Nanobody mutations against a Lachnospiraceae shikimate kinase

A phenylalanine on a short strand marked the middle of this site on shikimate kinase from Lachnospiraceae, flanked by helices and by loops rich in glutamate. Structures and effects on binding all came from computation, and none was measured in an experiment.

Target sequence: MNSLQKQHLILIGFMGTGKSTVARQLSRQLELPFFEMDEMIVQEQGMEISNIFQEKGEAYFRDLETALLKKLLQEEKGILSCGGGIILRDENIQAMKKHGTVILLTAKPETILKRVQHNQSRPVLNGKKNIDDITKLMKEREERYHMTADILISTDGKSLSQICEEIADMITK

Starting nanobody sequence: QVQLVESGGGLVQAEGSLRLSCLVSGDNFSEYILGWYRQAPGKQREFVARILRSGGATYADSVRGRFTISKDNSKKTLYLQMGSLQPEDTAVYYCRLADGLNYWGQGTQVTVSS

Predicted structure:
Amino acid sequence: MNSLQKQHLILIGFMGTGKSTVARQLSRQLELPFFEMDEMIVQEQGMEISNIFQEKGEAYFRDLETALLKKLLQEEKGILSCGGGIILRDENIQAMKKHGTVILLTAKPETILKRVQHNQSRPVLNGKKNIDDITKLMKEREERYHMTADILISTDGKSLSQICEEIADMITK
Amino acid sequence: QVQLVESGGGLVQAEGSLRLSCLVSGDNFSEYILGWYRQAPGKQREFVARILRSGGATYADSVRGRFTISKDNSKKTLYLQMGSLQPEDTAVYYCRLADGLNYWGQGTQVTVSS
């Protein structure tokens, strides 16, 4: 059985599920570098994602996202924290499944809403700040998240330590 | 913003040695996972070595036993001691910090003559 420590660990999930926090903690526990893909795009472009959408369009952002994903999967084994829309392109899904173990972090719509109510940096959520809007967006993406994931981890009611322990247990099987 | 500055490259004969240094400007140096990468002309940048928070090291198979990565937390400096150098080690060597964001140094040229 191949060790998952020889492959990338790829965190996917809806915004507000704690992907970044989990990635940082896993980085400490597994002593692997981690990559915040959305923040790396911001770093490279010199502008916030909402401004990229507004000024250059969503398709432009998705091209940057795909290019960064493929570059990271070719260069260094590590932990990738992906943006919520990473699964919208089949080529991203194929690249992730080929080069790593995909871990889906989930949370209930109520949890997501509470986490994102004051966050304007998420363009797909602008104007969608109630439970019904969040639930609809999550449902639109649900099938693609589940088809992509190798491991599903619910974050509701769990500490960071519990979540990371569950992930560590699952990747050592 | 973190800055990484490499030094110590140069021309060396096969079987020779060099020591590369990378000065890191970040305040959280001891917590960084740091690495060396290299890029030969016309090739993709490749992993060479990584030093862990614990001080342990991971090496690419092509350099294991010949290269030693280390760090000095008080000087915020990462090192790569390169021994038994071969012409195929000729490349630009880069220091890398990947801790959420991705930072690279400017690179230092290492040329190994046969």
């Amino acid at each position: 059985m191949n060790s998952l420590q020889k492959q990338h660990l790829i965190l996917i999930g809806f915004m507000g599920t704690g992907k970044s926090t989990v990635a940082r903690q896993l980085s400490r526990q597994l002593e692997l570098p981690f990559f915040e893909m959305d923040e790396m795009i911001v770093q490279e472009q010199g502008m916030e994602i909402s401004n990229i959408f507004q000024e250059k369009g969503e398709a432009y952002f998705r091209d940057l996202e795909t290019a960064l994903l493929k570059k990271l999967l070719q260069e260094e084994k590590g932990i990738l924290s992906c943006g919520g829309g990473i699964i919208l392109r089949d080529e991203n899904i194929q690249a992730m499944k080929k080069h790593g173990t995909v871990i889906l972090l989930t949370a209930k719509p109520e949890t997501i809403l509470k986490r994102v109510q004051h966050n304007q940096s998420r363009p797909v959520l602008n104007g969608k700040k109630n439970i019904d809007d969040i639930t609809k967006l999550m449902k639109e993406r649900e099938e693609r998240y589940h088809m992509t994931a190798d491991i599903l981890i619910s974050t509701d009611g769990k500490s960071l330590s519990q979540i990371c322990e569950e992930i560590a247990d699952m990747i050592t099987k | 913003q973190v800055q990484l500055v490499e030094s110590g490259g140069g021309l060396v004969q096969a079987e020779g040695s060099l020591r590369l240094s990378c000065l890191v400007s970040g305040d959280n140096f001891s917590e960084y996972i740091l690495g060396w990468y290299r890029q030969a002309p016309g090739k993709q940048r490749e992993f060479v070595a990584r030093i862990l928070r614990s001080g342990g090291a991971t090496y690419a198979d092509s350099v294991r036993g010949r290269f030693t990565i280390s760090k000095d937390n008080s000087k915020k400096t990462l090192y790569l001691q390169m021994g038994s150098l071969q012409p195929e080690d000729t490349a630009v060597y880069y220091c890398r910090l990947a801790d959420g964001l991705n930072y690279w140094g400017q690179g230092t040229q290492v040329t190994v003559s046969s």

Numbering ran sequentially along each chain, without an antibody scheme. Initially the nanobody's CDR3 lay along the strand around the target's Phe35, while CDR1 and CDR2 met the target's Glu31 to Pro33 loop. Each variant was compared with the reference, meaning the best design up to that point. All mutations were in the nanobody.

1. Gly100 to Asn, in CDR3, was predicted to impair binding severely. The glycine had formed backbone-to-backbone hydrogen bonds with the target's Phe34 and Glu36, and the variant could not be placed reliably. That close pairing may have required glycine's small size or its freedom of backbone angles.

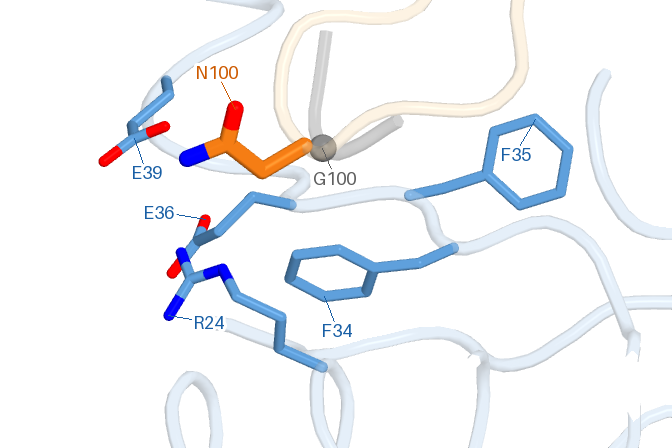
Gly100 to Asn near the target's Phe34, Phe35 and Glu36, with the old side chain in gray, the new in orange and target residues in blue. Here and below, any dashes link polar atoms that lie close in one sampled model; the discussion ignores those that don't recur across predictions.

2. Arg50 to Asp, in CDR2, gave a large predicted loss. The arginine had rested against the target's Pro33 and formed a salt bridge with its Glu76. No dependable complex emerged, plausibly because a short, negative side chain could neither reach the proline nor suit the nearby glutamate.

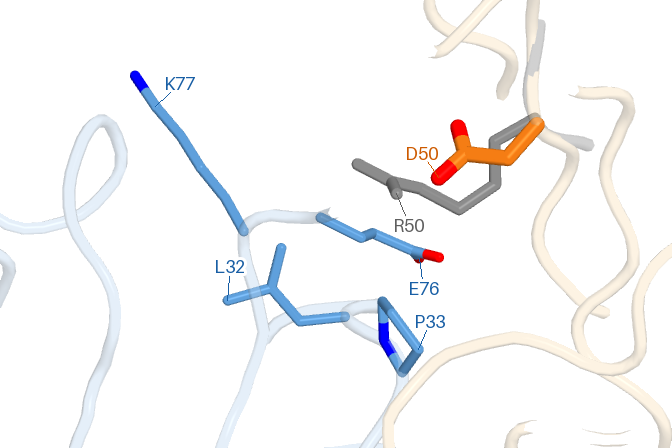
Arg50 to Asp, overlaid on the reference pose, near the target's Pro33, Glu76 and Lys77.

3. Arg53 to Ser, also in CDR2, made a much poorer predicted binder. Arg53 had lain against the target's Arg28 and hydrogen-bonded to the backbone of its Ser27, while its own backbone bonded to the target's Glu31. The variant's position was uncertain, and serine was probably too short to span this patch.

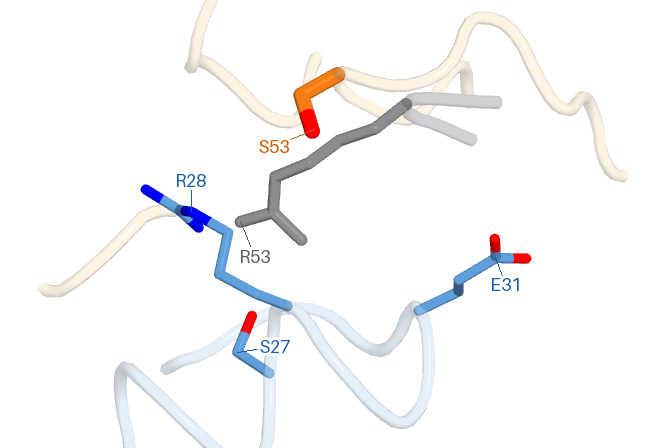
Arg53 to Ser beside the target's Ser27, Arg28 and Glu31.

4. Arg53 to His was expected to hurt binding. Histidine hydrogen-bonded to the target's Arg28, touched both it and Glu31, and kept the backbone bond to Glu31. However, the bond to the target's Ser27 disappeared, as did contacts of the nanobody's Ile33 and Leu101 with the target's Glu31 and Gln43, respectively. The ring seemed only a partial substitute for arginine's reach.

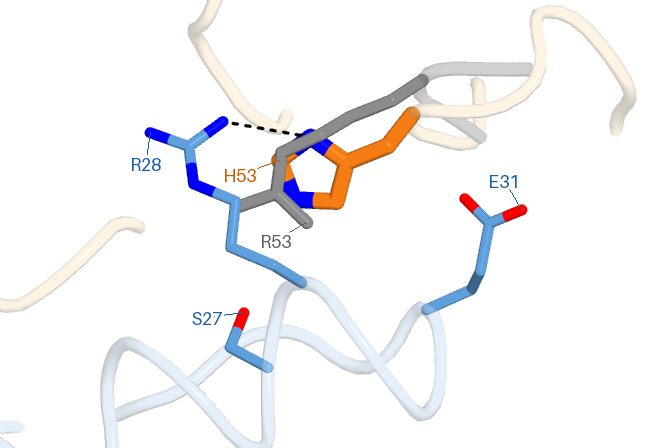
Arg53 to His beside the target's Ser27, Arg28 and Glu31.

5. Ser54 to Ile in CDR2, with Ala98 to Lys, Leu101 to Gly and Asn102 to Ser in CDR3, was predicted to be very damaging. Ser54 had hydrogen-bonded to the target's Glu31, Ala98 had touched its Phe35, and Leu101 and Asn102 had met the helix around its Met40. With no trustworthy model and the mutations made together, the cause stayed unresolved.

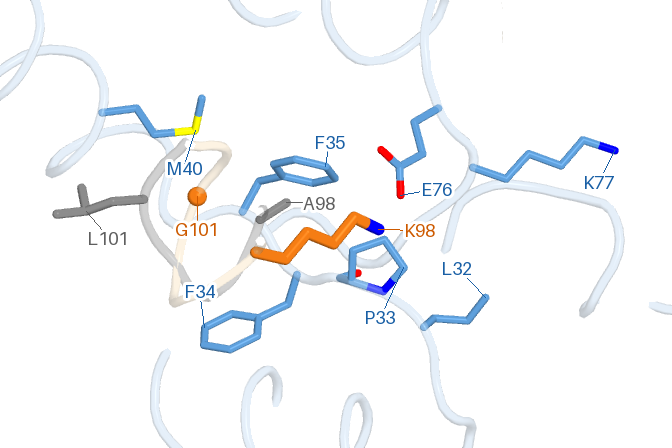
Ala98 to Lys and Leu101 to Gly, overlaid on the reference pose, near the target's Pro33, Phe35 and Met40.

6. Asp99 to Ile, in CDR3, brought a predicted loss. A salt bridge with the target's Arg24 gave way to nonpolar contact with its Phe34. Packing by a branched aliphatic side chain apparently did not make up for leaving the arginine without a polar partner.

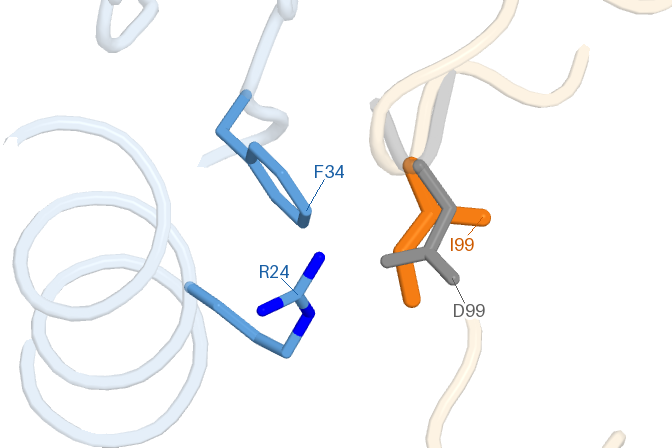
Asp99 to Ile near the target's Arg24 and Phe34.

7. Arg96 to Lys, in CDR3, was predicted to be tolerated. Arginine had touched the target's Phe35 and formed salt bridges with its Glu75 and Glu76, whereas lysine kept only the Glu76 bridge. The nanobody's Asn102 gained contact with Phe35, and its Arg50 left the target's Pro33. Keeping a positive charge seemed sufficient, although the lysine was not adopted.

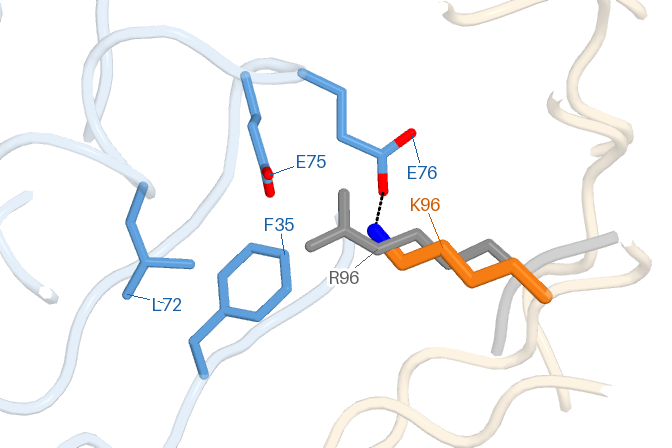
Arg96 to Lys near the target's Phe35, Glu75 and Glu76.

8. Tyr103 to Trp, at the end of CDR3, left predicted binding about the same. Both rings only grazed the target's Gln43, so the larger one found little new to do. Tyrosine was retained.

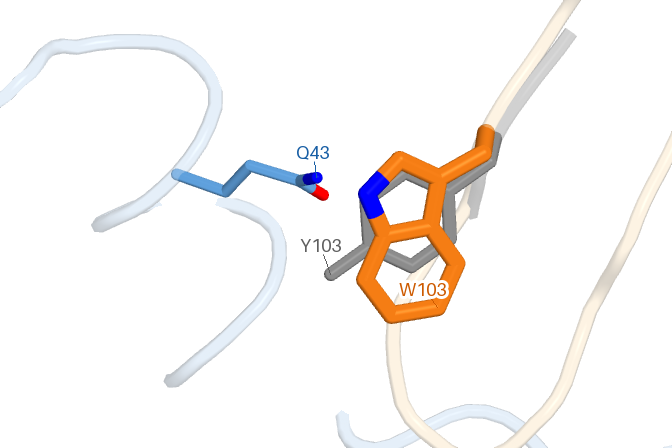
Tyr103 to Trp near the target's Gln43.

9. Ile33 to Pro in CDR1, with Ala98 to Leu, Gly100 to Asn and Tyr103 to Trp, was expected to hurt binding badly. Ile33 had covered the target's Glu31, Leu32 and Pro33, but the variant's contacts could not be established. Gly100 to Asn had caused a large predicted loss alone and could have accounted for this one, leaving the proline and leucine unjudged.

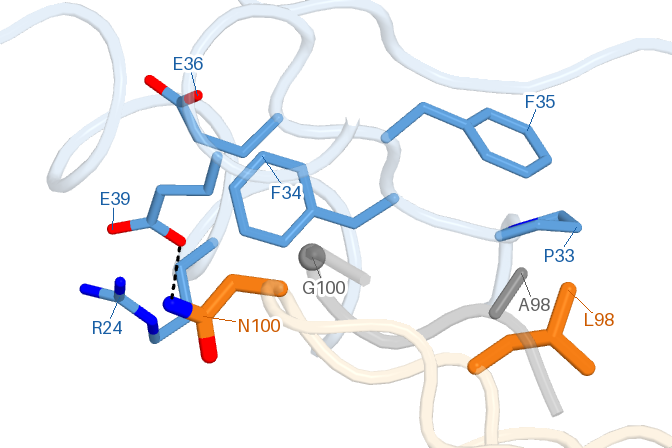
Gly100 to Asn and Ala98 to Leu near the target's Pro33, Phe34, Phe35 and Glu36.

10. Asp99 to His was predicted to improve binding, and this variant became the reference. Histidine gave up the salt bridge with the target's Arg24 and lay against its Phe34, while the nanobody's Arg50 and Arg96 lost contact with the target's Pro33 and Phe35, respectively. Isoleucine had made the same local trade, so the contacts did not explain the difference. A flat, polar ring may have better suited a spot bordered by both phenylalanine and arginine.

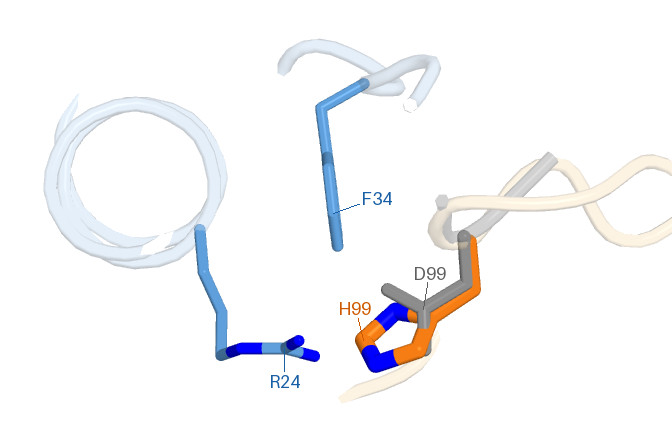
Asp99 to His near the target's Arg24 and Phe34.

11. Asn102 to Ser had a neutral predicted effect and was not adopted here. Either side chain only brushed the target's Phe35, Met40 and Gln43. The nanobody's Arg50 and Arg96 regained their contacts with the target's Pro33 and Phe35, without evident benefit.

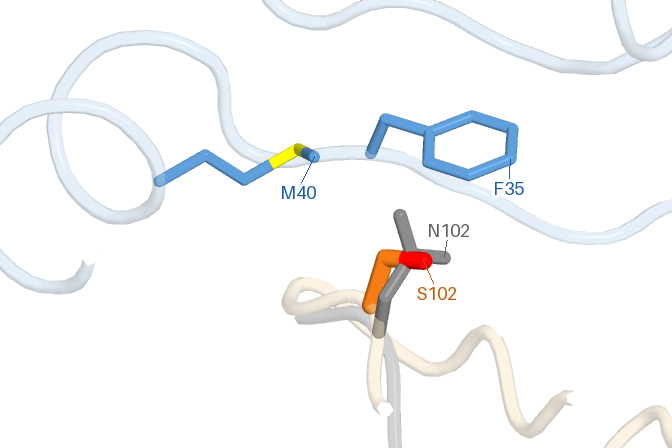
Asn102 to Ser near the target's Phe35 and Met40.

12. Ile33 to Thr and Ala98 to Met, with Leu52 to Ser and Thr58 to Lys in CDR2, produced a large predicted gain, and all were carried forward. Thr33 met the target's Pro33 in place of Glu31 and Leu32, and Ser52 added a hydrogen bond to the target's Glu31. Met98 covered the target's Pro33 as well as Phe35, while position 58 still made no consistent contact.

Elsewhere, the nanobody's framework Phe47 replaced Arg50 in packing against the target's Glu76, and Arg50 reached the target's Pro33 and the backbone of Lys77. The nanobody's Arg53 lost its backbone bond to the target's Glu31, and Arg96 lost its bridge to Glu76. Fuller nonpolar coverage and a polar partner for the target's Glu31 were plausible contributors, but no mutation was tested alone.

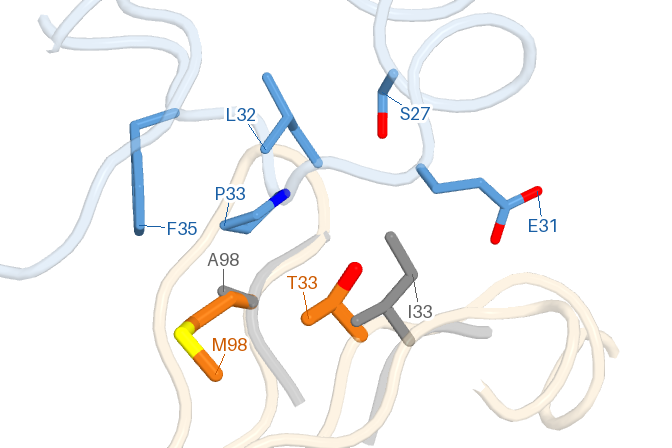
Ile33 to Thr and Ala98 to Met near the target's Glu31, Leu32, Pro33 and Phe35.

13. Asn102 to Ser, in this new background, was predicted to be advantageous and entered the reference. Serine kept the backbone hydrogen bond that asparagine now made to the target's Gln43, but lost contact with its Met40. The contacts did not explain the gain, and the earlier neutral result suggested that it depended on the surrounding residues.

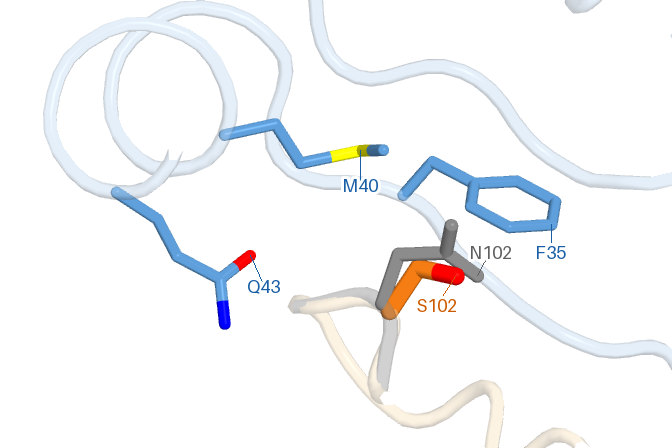
Asn102 to Ser near the target's Phe35, Met40 and Gln43.

14. Thr33 to Trp made a poorer predicted binder. Tryptophan extended contact from the target's Pro33 to its Glu31 and Leu32 and hydrogen-bonded to the Leu32 backbone. However, the nanobody's Ser54 lost its backbone bond to the target's Glu31, suggesting that the bulky ring disturbed the fit of neighboring CDR2.

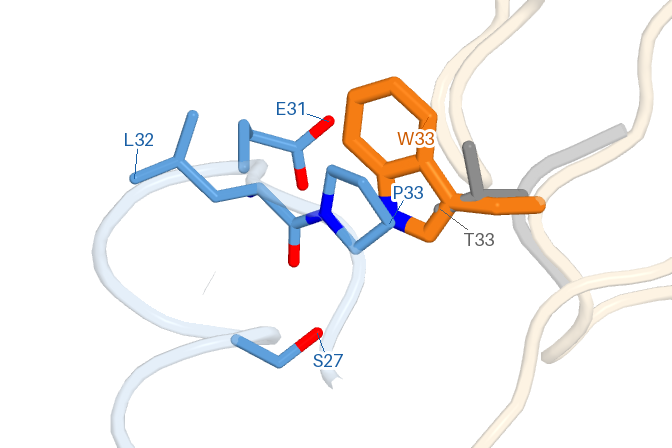
Thr33 to Trp near the target's Glu31, Leu32 and Pro33.

15. Tyr103 to Ala was predicted to impair binding. The faint contact with the target's Gln43 vanished, and the nanobody's Arg50 lost its bond to the target's Lys77 backbone, although Ser102 gained contact with Phe35. Since tryptophan had been tolerated, an aromatic ring here may have supported the shape of CDR3.

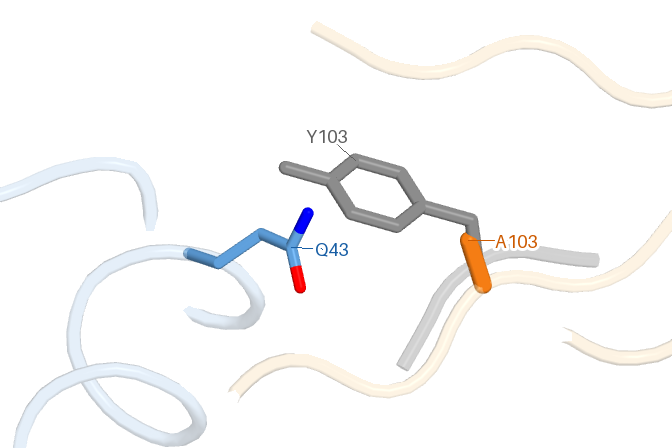
Tyr103 to Ala near the target's Gln43.

16. Glu31 to Phe in the nanobody's CDR1, with Arg53 to His, Ser54 to Asp and Gly100 to Leu, was predicted to be severely damaging. No reliable pose was found. The mutations removed the glutamate's salt bridge with the target's Arg28 and the arginine's bridge with the target's Glu31, put an acid where Ser54 had bonded to that same residue, and added bulk at the strand pairing. Any of these could have contributed.

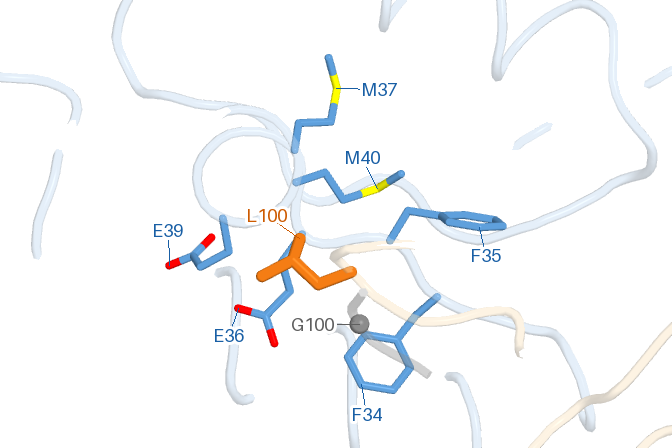
Gly100 to Leu, overlaid on the reference pose, near the target's Phe34, Phe35 and Glu36.

17. Arg96 to Gln caused a large predicted loss. The salt bridge with the target's Glu75 disappeared, and glutamine found no lasting contact. Together with the tolerated lysine, this pointed to a need for positive charge beside the acidic loop.

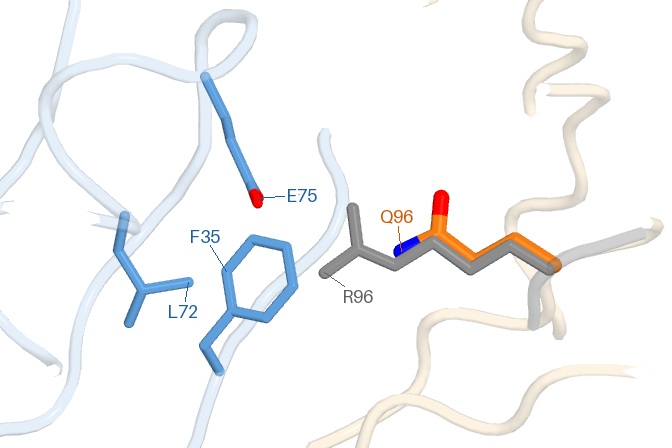
Arg96 to Gln near the target's Phe35, Leu72 and Glu75.

The best design was variant 13, a far better predicted binder than the start, with a confidently modelled interface. It carried Ile33 to Thr, Leu52 to Ser, Thr58 to Lys, Ala98 to Met, Asp99 to His and Asn102 to Ser.

Final nanobody sequence: QVQLVESGGGLVQAEGSLRLSCLVSGDNFSEYTLGWYRQAPGKQREFVARISRSGGAKYADSVRGRFTISKDNSKKTLYLQMGSLQPEDTAVYYCRLMHGLSYWGQGTQVTVSS

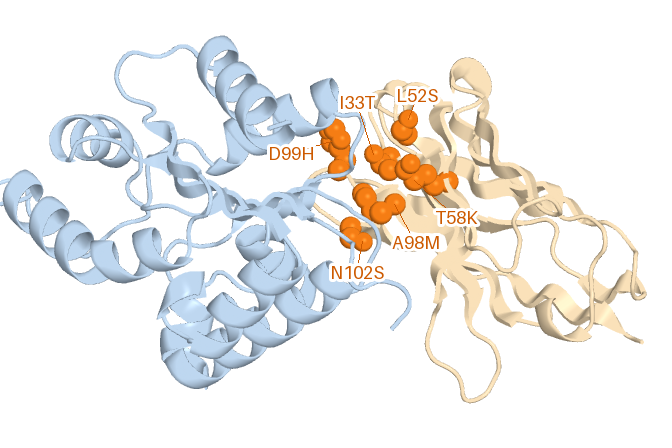
The final complex, with the target in pale blue, the nanobody in pale orange and side chains differing from the start as orange spheres.

The predictions favored a nanobody that paired with the target's Phe34 and Glu36 backbone through Gly100, held a positive side chain at position 96 beside the target's Glu75 and Glu76, and kept arginines at positions 50 and 53 to reach the target's loops and Arg28. Histidine was preferred at 99, where the final model showed it touching the target's Phe34 and hydrogen-bonding to Arg24. An aromatic residue was favored at 103 and, in the later background, serine at 102.

The best model also had Thr33 and Met98 over the target's Pro33 and Phe35 patch, Ser52 and Ser54 bonding to the target's Glu31, the nanobody's Glu31 paired with the target's Arg28, and Leu101 against the Met40 helix, though their separate contributions were not established. The predictions argued against replacing Gly100, reversing the charge at 50, neutralizing 96, shortening 53, or using isoleucine at 99, alanine at 103 or tryptophan at 33.